# Substitutions in a nanobody directed at a RimI-like enzyme

The target is a ribosomal protein S18 acetylase RimI-like enzyme from Pseudomonadota.

Target sequence: MASPTDVRTDLSIRLANADDDDFILGLVGRFVEFELPPWRRRGECAQGIRNDIERHLAEQPPGSHIFVAENADGERVGFLHLQFVIDYFTSAQNCHISDLAVAPAFDGQGIGAALLAHAEAWARAHHCRHLTLAVFPGNTRARALYERHGFGIDVLRMAKPVR

Starting nanobody, numbered sequentially along the chain: QVQLQESGGGLVQAGGSLRLSCTTSGLNLDNVVLSWFRQAPGEEREFVGAIRTLGGTIDYADSVKGRFTISRDNAKNTFYLQMNSLKTEDTAVYYCAAGLPDPDLGIFRLDYWGQGTQVTVSS

Computed backbone of the complex, before any changes:
């Protein structure tokens, strides 16, 4: 199929408000639900992710936008956190996906793809040159979604224990 | 405390020129990005251009390329946006923003923002 089919008329994607904070923070576990490298402690990663999201919910910095997806029944099914950033090498504006999560009860319904389509439309509307993200290597489901939607590896960050 | 302050806005006729300034304080400028954004009424903020202090790499939005120039003073605490050949669609509040590098993600985050200065271009 030559045309994208990710636009959903049964989902509403809107800017988050304060009533969404508990929903958003309740999904932090989704970012660490897969195999992590042996030197990463799950609790520390989850706490770091939670702290960053809490700061953006509280401070609402310009250029940082959190969206919530709702289904036709009015249930919140996922969220998307986008930030405008400047490329380290070119000084071009990019749109960075800081967080993308689907509520577990709604897995497998194309909601992740719909959130990505929203991110791409948002980036295009703001004349960003790239849509960027980082993903843990063990998050194979998210990596497969991103690869199907045209993401390629930009830079690999590697580590090894010392001693 | 990091502070950014824009100045130099005002009313100018189409075809004219204006220079905006962004004065920084409380920020180590050795390796940061400074960016200009603008926001017209009822619109989201729009990228105008950015300069990286280390190495001087600059990018501009396509809509302003060739008309606007970002520069920095010899004292390195003030940045400028020279706007030439102004059009009515350039009317907006202009903001400077600055940020530190996150090399692991290959980005600069835009953590610091000024309050904005109004530019109005009349026909």
């Amino acid at each position: 199929m030559a045309s994208p089919t990710d636009v959903r008329t049964d989902l509403s994607i809107r800017l988050a408000n304060a009533d969404d904070d508990d929903f958003i923070l309740g999904l932090v576990g989704r970012f660490v639900e897969f195999e992590l490298p042996p030197w990463r402690r799950r609790g520390e990663c989850a706490q770091g992710i939670r702290n960053d999201i809490e700061r953006h919910l509280a401070e609402q910095p310009p250029g940082s936008h959190i969206f919530v997806a709702e289904n036709a029944d009015g249930e919140r099914v996922g969220f998307l956190h986008l930030q405008f950033v400047i490329d380290y090498f070119t000084s071009a504006q990019n749109c960075h996906i800081s967080d993308l999560a689907v509520a577990p009860a709604f897995d497998g319904q194309g909601i992740g793809a719909a959130l990505l389509a929203h991110a791409e439309a948002w980036a295009r509307a703001h004349h960003c040159r790239h849509l960027t993200l980082a993903v843990f290597p063990g998050n194979t489901r998210a990596r497969a979604l991103y690869e199907r939607h045209g993401f390629g590896i930009d830079v690999l960050r590697m580590a090894k224990p010392v001693r | 405390q990091v502070q950014l302050q824009e100045s130099g806005g005002g009313l100018v006729q189409a075809g004219g020129s204006l220079r905006l300034s962004c004065t920084t304080s409380g920020l180590n400028l050795d390796n940061v990005v400074l960016s200009w954004f603008r926001q017209a009424p009822g619109e989201e903020r729009e990228f105008v251009g950015a300069i990286r202090t280390l190495g001087g790499t600059i990018d501009y939005a396509d809509s302003v390329k060739g008309r606007f120039t970002i520069s920095r003073d010899n004292a390195k605490n003030t940045f400028y946006l020279q706007m030439n050949s102004l059009k009515t669609e350039d009317t907006a509040v202009y903001y400077c923003a600055a940020g530190l590098p996150d090399p692991d993600l290959g980005i600069f985050r835009l953590d610091y923002w000024g309050q904005g200065t109004q530019v109005t271009v009349s026909s």

All structures, and all judgments of whether binding rises, falls or holds, are computed rather than measured.

## Arg52Asn and Pro103Phe

Binder Arg52, in CDR2, lies against target Tyr88 and hydrogen-bonds to its side chain and backbone, while Pro103, in CDR3, only grazes it. Computationally, the candidate carrying Arg52Asn and Pro103Phe binds less well than the starting design, which remains the working design. Asn52 bonds to target Tyr88 and Ser91 but leaves the ring, which Phe103 now touches. Binder Tyr60 and Asp62 lose their links to target Arg129, possibly offsetting the new contacts.

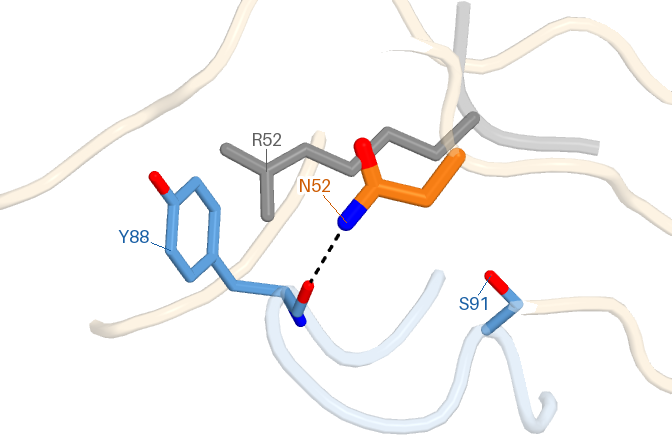
Arg52Asn near target Tyr88 and Ser91, with the old side chain gray, the new one orange and target residues blue. Dashes in these pictures mark polar contacts in a single prediction; the discussion ignores those that don't recur across predictions.

## Thr57Pro and Phe108Ile

Binder Thr57 rests on target Thr90 and bonds through its backbone to Ser91. Binder Phe108 pairs its backbone with target Ile86 and contacts Tyr88. With Thr57Pro and Phe108Ile, the predicted grip is far worse. No reliable pose emerges. Proline lacks a backbone NH and isoleucine an aromatic ring, so either could be responsible.

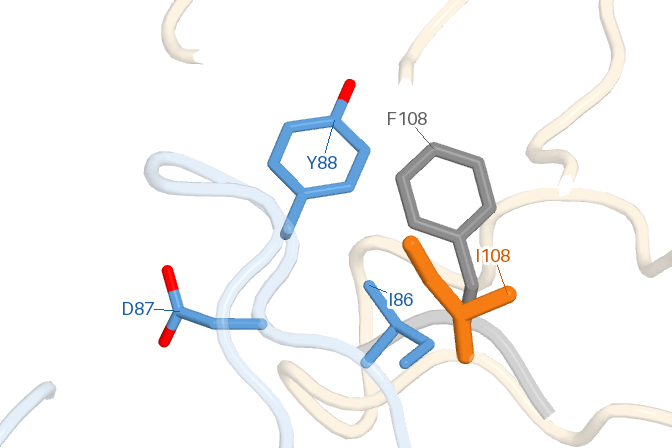
Phe108Ile, laid onto the earlier pose, near target Ile86, Asp87 and Tyr88.

## Arg52Tyr

Here the binder's arginine, which both touches and bonds to target Tyr88, is replaced alone. Modelling indicates that Arg52Tyr hurts binding. Tyr52 keeps the packing but neither hydrogen bond, and binder Tyr60 and Asp62 again release target Arg129. Ring contact alone seems insufficient at this position.

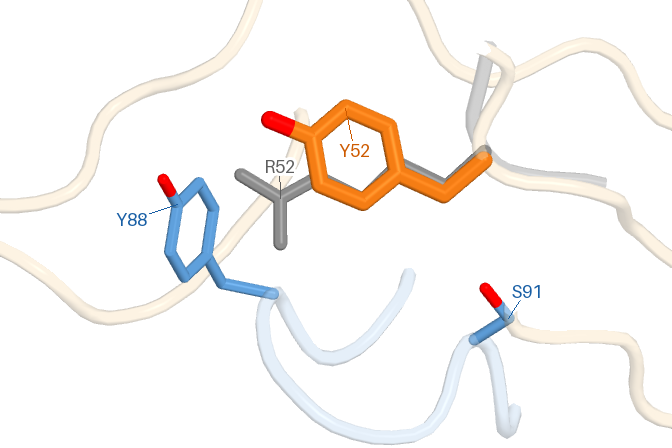
Arg52Tyr near target Tyr88 and Ser91.

## Phe108His and Arg109Lys

Binder Phe108 engages target Ile86 and Tyr88, whereas Arg109 just brushes target Gln83. As a result of Phe108His and Arg109Lys, much predicted affinity is lost. The binder cannot be placed with confidence. A smaller, more polar ring may suit this hydrophobic patch poorly, though the substitutions are not separated.

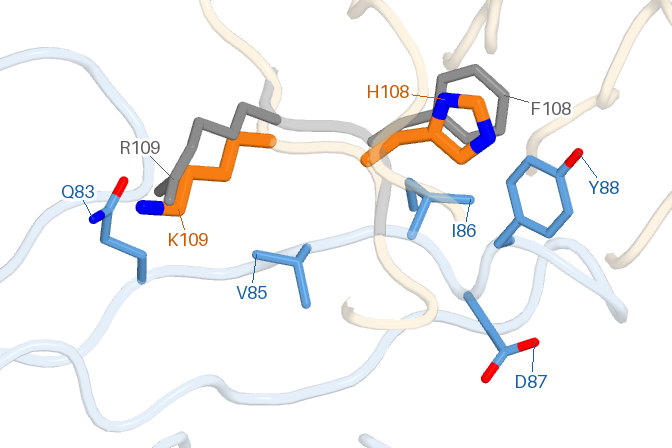
Phe108His and Arg109Lys near target Gln83, Val85, Ile86 and Tyr88.

## Ser35Lys, Asp59Phe, Asp104Tyr and Phe108Tyr

Binder Ser35 scarcely reaches target Ile86, the partner of Phe108. Binder Asp59 and Asp104 form salt bridges with target Arg129 and Arg157, respectively. For predicted binding, the four substitutions are strongly detrimental. The pose is uncertain. Removing both salt bridges and placing a charge near a hydrophobic residue are plausible causes.

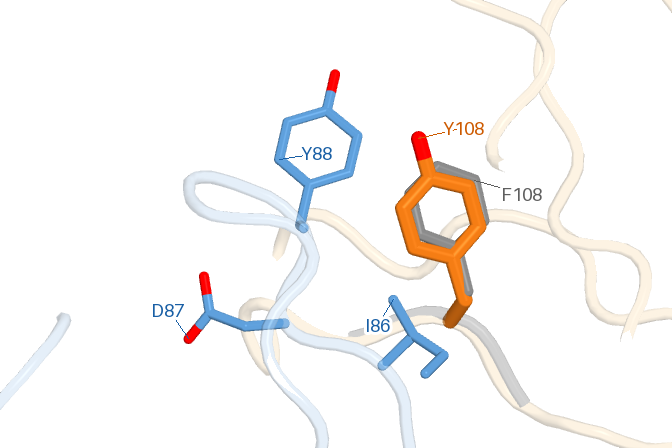
Phe108Tyr near target Ile86, Asp87 and Tyr88.

## Arg52Lys and Leu54Arg

Binder Arg52 holds target Tyr88, while Leu54 has no stable partner. Computationally, the candidate carrying Arg52Lys and Leu54Arg binds more favorably, and it becomes the working design. Lys52 keeps both the packing and the bond to the Tyr88 backbone, a combination that asparagine and tyrosine lack. Arg54 makes no lasting contact, so the contacts do not explain the gain.

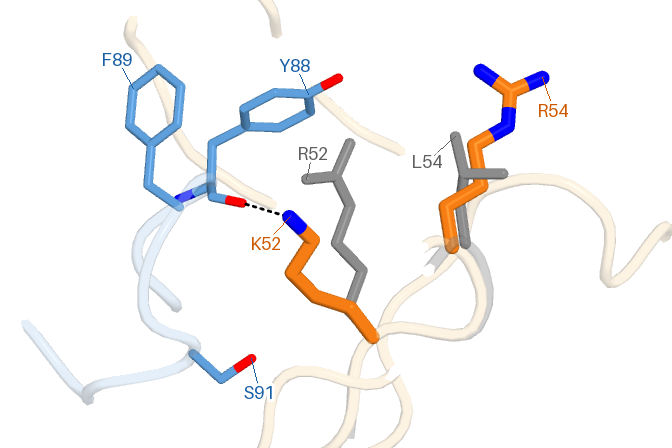
Arg52Lys and Leu54Arg with target Tyr88, Phe89 and Ser91.

## Arg109Tyr

Binder Arg109 has only a marginal contact with target Gln83. With Arg109Tyr, the binder is predicted to grip better, and the substitution is carried forward. Tyr109 lies against target Gln83 and Val85, and binder Phe108 gains packing on target Ile86. The ring probably covers this strand better than a flexible charged chain, outweighing a lost bond from binder Tyr60 to target Arg129.

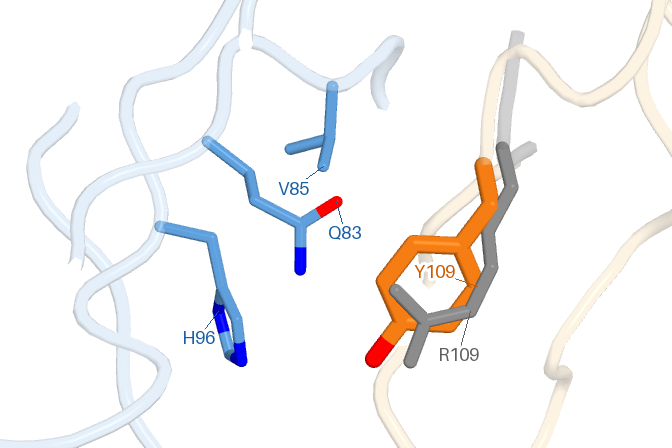
Arg109Tyr near target Gln83, Val85 and His96.

## Lys52Asn

Binder Lys52 rests on target Tyr88 and bonds to its backbone. In the model, Lys52Asn hurts binding greatly. Asn52 keeps that bond and adds one to target Ser91, while binder Thr57 gains bonds to target Phe89 and Ser91. In this setting, the extra hydrogen bonds apparently cannot replace the lysine's packing or charge.

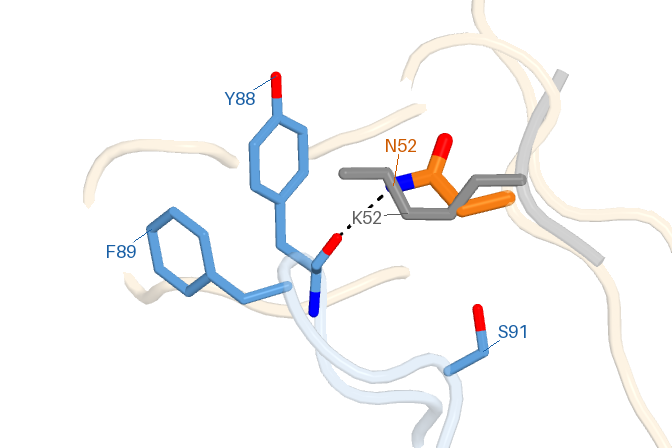
Lys52Asn near target Tyr88, Phe89 and Ser91.

## Thr57Leu and Ile107Phe

Binder Thr57 contacts target Thr90 and Ser91, and Ile107 sits on target Val85 and His96. As a result of Thr57Leu and Ile107Phe, predicted affinity falls sharply. Both new residues keep the same partners, so the contacts offer no explanation. One or both may be too bulky.

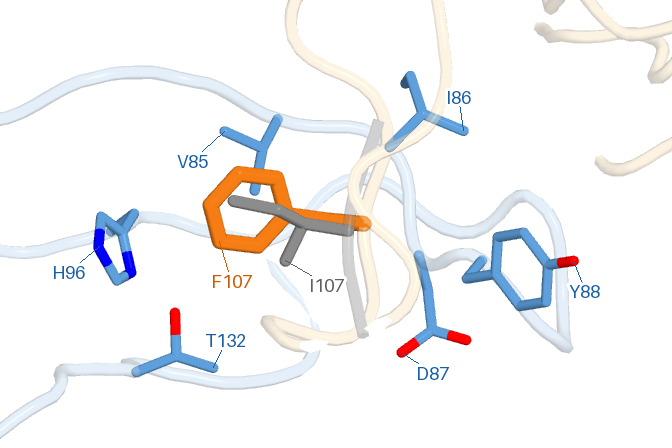
Ile107Phe with nearby target residues, including Val85 and His96.

## Phe108Leu and Leu110Ile

Binder Phe108 and Leu110 both press on target Ile86, and Phe108 also meets Tyr88. For modelled binding, Phe108Leu with Leu110Ile is highly detrimental. No dependable pose is found. Both positions stay hydrophobic, which suggests that shape also matters here.

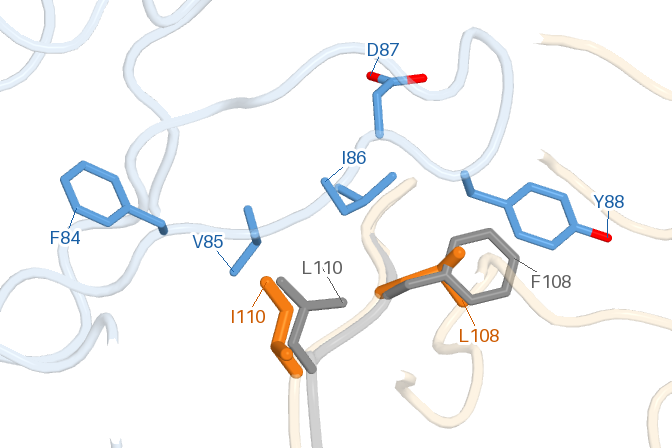
Phe108Leu and Leu110Ile beside target residues Phe84 through Tyr88.

## Val33Gln, Ala50Thr, Leu105Ile and Leu110Ile

Binder Val33, Ala50 and Leu110 surround target Ile86, while Leu105 lightly touches target His96 and Ala134. Computationally, this candidate binds far less favorably than the working design. Its placement is unresolved. Larger, polar side chains at 33 and 50 might crowd Ile86, but no substitution is isolated.

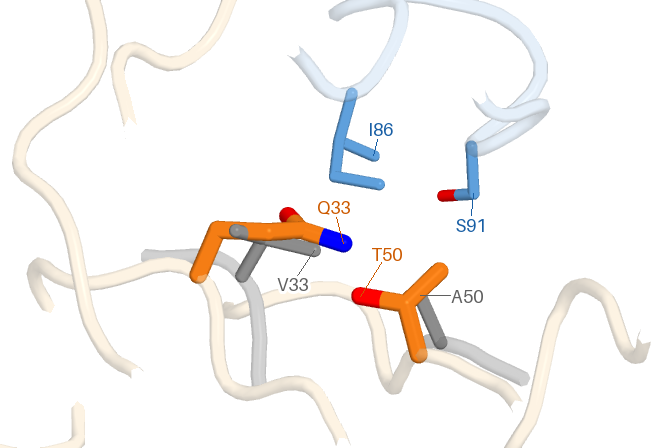
Ala50Thr and Val33Gln near target Ile86 and Ser91.

## Ala50Gly, Gly106Ala, Ile107Tyr and Phe108Trp

Binder Ala50 touches target Ile86. Binder Gly106 and Phe108 pair with the target backbone at Tyr88 and Ile86, and Ile107 covers target Val85 and His96. With these substitutions, the predicted grip is much weaker. The model settles on no clear pose. Enlarging three consecutive residues may disturb the backbone pairing.

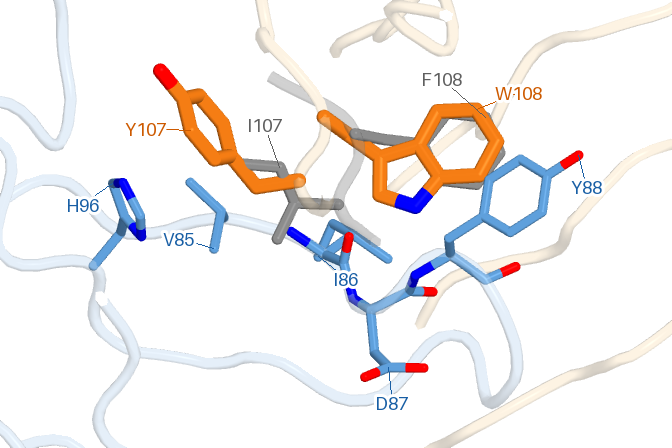
Phe108Trp and Ile107Tyr, laid onto the earlier pose, near target Val85, Ile86, Tyr88 and His96.

## Lys52Asn and Thr57Val

Binder Lys52 contacts target Tyr88, and Thr57 contacts target Thr90 and Ser91. Evaluated together, Lys52Asn and Thr57Val hurt predicted binding. Val57 preserves the threonine's contacts, while Asn52 again exchanges packing on Tyr88 for a bond to Ser91. That exchange is the likelier cause, since Lys52Asn is also unfavorable alone.

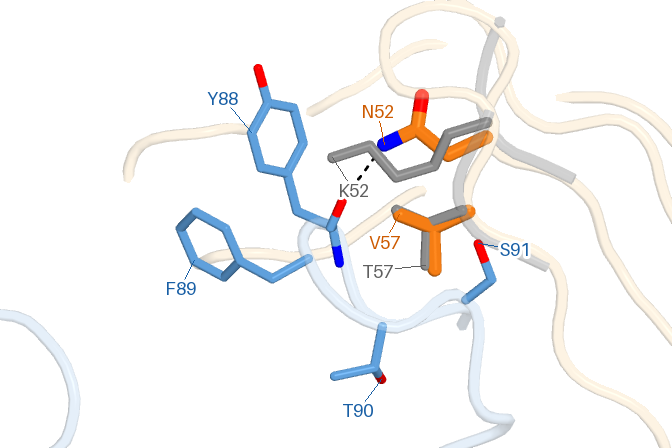
Thr57Val and Lys52Asn beside target residues Tyr88 through Ser91.

## Lys52Asn and Pro103Leu

Binder Lys52 lies on target Tyr88, and Pro103 has no consistent contact in the working design. As a result of Lys52Asn and Pro103Leu, a great deal of computed affinity is lost. Leu103 reaches Tyr88, but contact from this position does not appear to compensate for losing the lysine.

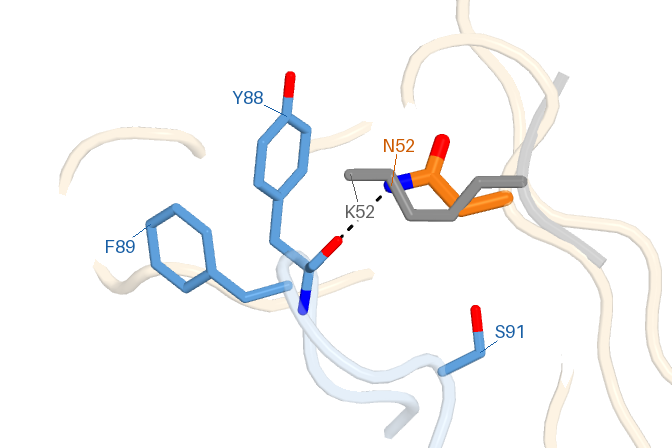
Lys52Asn near target Tyr88, Phe89 and Ser91.

## Thr57Val

Binder Thr57, which meets target Thr90 and Ser91, is now replaced alone. For predicted binding, Thr57Val is about neutral, and the working design keeps threonine. The similarly shaped valine retains both the packing and the backbone bond, suggesting that the hydroxyl is dispensable.

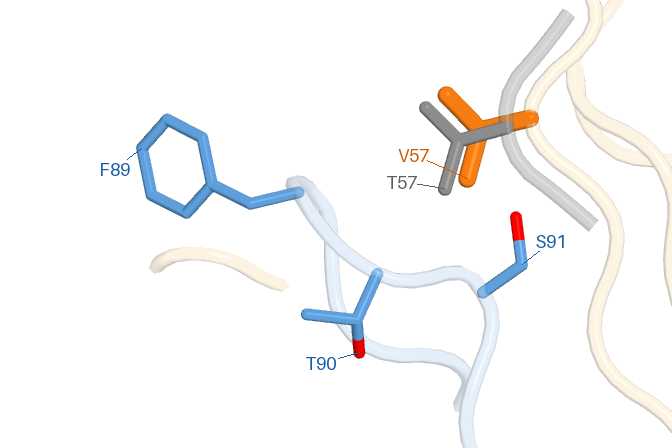
Thr57Val near target Phe89, Thr90 and Ser91.

## Lys52Asn, Gly55Ser, Thr57Val and Gly106Lys

Binder Lys52 and Thr57 contact the target's Tyr88 to Ser91 loop. Binder Gly55 has no steady partner, and Gly106 offers only a backbone bond to target Tyr88. Computationally, this candidate binds better than the working design, and all four substitutions are kept.

Asn52 and Val57 make the same contacts as before, and Ser55 makes no stable ones. Lys106 keeps the backbone bond and lays its long side chain against target Tyr88 and Phe89. Because Lys52Asn with Thr57Val is unfavorable, the gain depends on Gly55Ser, Gly106Lys or both. The new packing points to Lys106, although it is never tested alone.

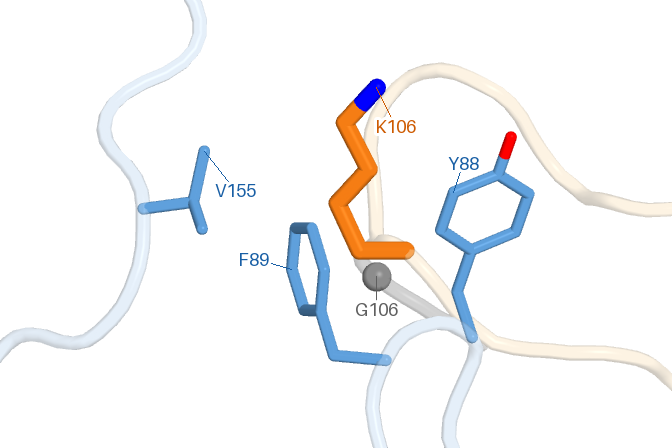
Gly106Lys with target Tyr88, Phe89 and Val155.

## Val33Leu

Binder Val33, in CDR1, sits against target Ile86. With Val33Leu, the modelled grip is worse. Leu33 still touches Ile86, but binder Ala50 loses contact with it and binder Ile107 leaves target His96. The longer side chain probably displaces a close fit.

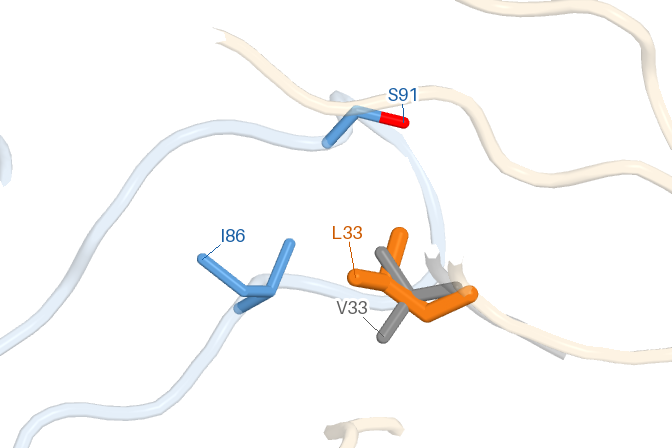
Val33Leu near target Ile86 and Ser91.

## Ile107Arg

Binder Ile107 lies across target Val85 and His96. The calculation indicates that Ile107Arg hurts binding severely. Arg107 keeps both partners and adds a hydrogen bond to His96, while binder Asp104 loses its packing on target Arg157. A long, charged side chain seems poorly suited to this partly hydrophobic site.

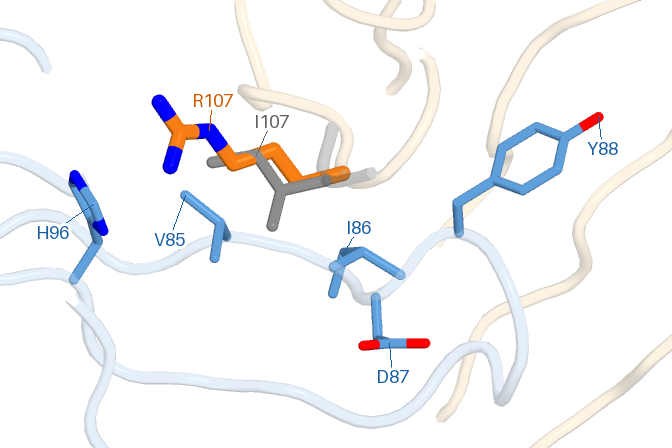
Ile107Arg with nearby target residues, including Val85 and His96.

## The resulting design and what the target favors

The best design overall carries Arg52Asn, Leu54Arg, Gly55Ser, Thr57Val, Gly106Lys and Arg109Tyr. It is predicted to bind far better than the starting nanobody, with a confidently modelled interface.

Final sequence: QVQLQESGGGLVQAGGSLRLSCTTSGLNLDNVVLSWFRQAPGEEREFVGAINTRSGVIDYADSVKGRFTISRDNAKNTFYLQMNSLKTEDTAVYYCAAGLPDPDLKIFYLDYWGQGTQVTVSS

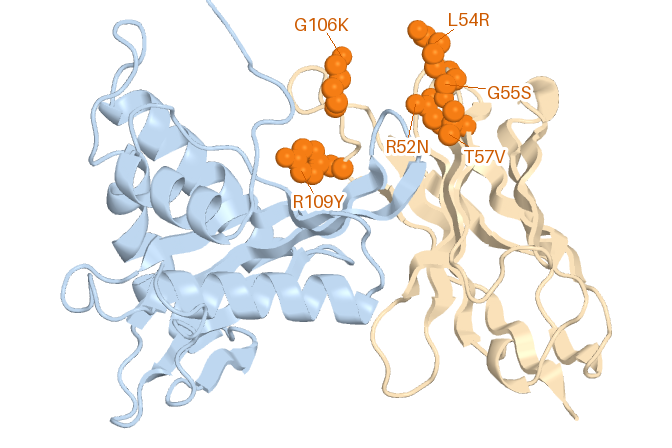
The final complex, with the target pale blue, the binder pale orange and side chains that differ from the start as orange spheres.

The predictions favor a close hydrophobic fit around target Ile86, supplied by binder Val33, Phe47, Ala50, Phe108 and Leu110. Along the same stretch, binder positions 106 and 108 pair with the target backbone, isoleucine suits 107, and tyrosine at 109 covers target Gln83 and Val85.

On the adjoining target loop, the favored designs combine hydrogen bonding with packing on Tyr88. Lysine at binder position 52 provides both, and asparagine there is favored only in the design that also has Ser55 and Lys106. Either threonine or valine suits position 57. At the edges, binder Asp59 and Asp104 complement target Arg129 and Arg157, while framework Glu44, Arg45 and Trp113 add contacts that are not varied.

The predictions argue against leucine at 33, tyrosine at 52 and arginine at 107, and against assuming that extra hydrogen bonds mean tighter binding. Every candidate that replaces Phe108 loses a reliable pose, as does the one that removes Asp59 and Asp104. These all carry other substitutions too, so keeping those residues is prudent rather than shown to be essential.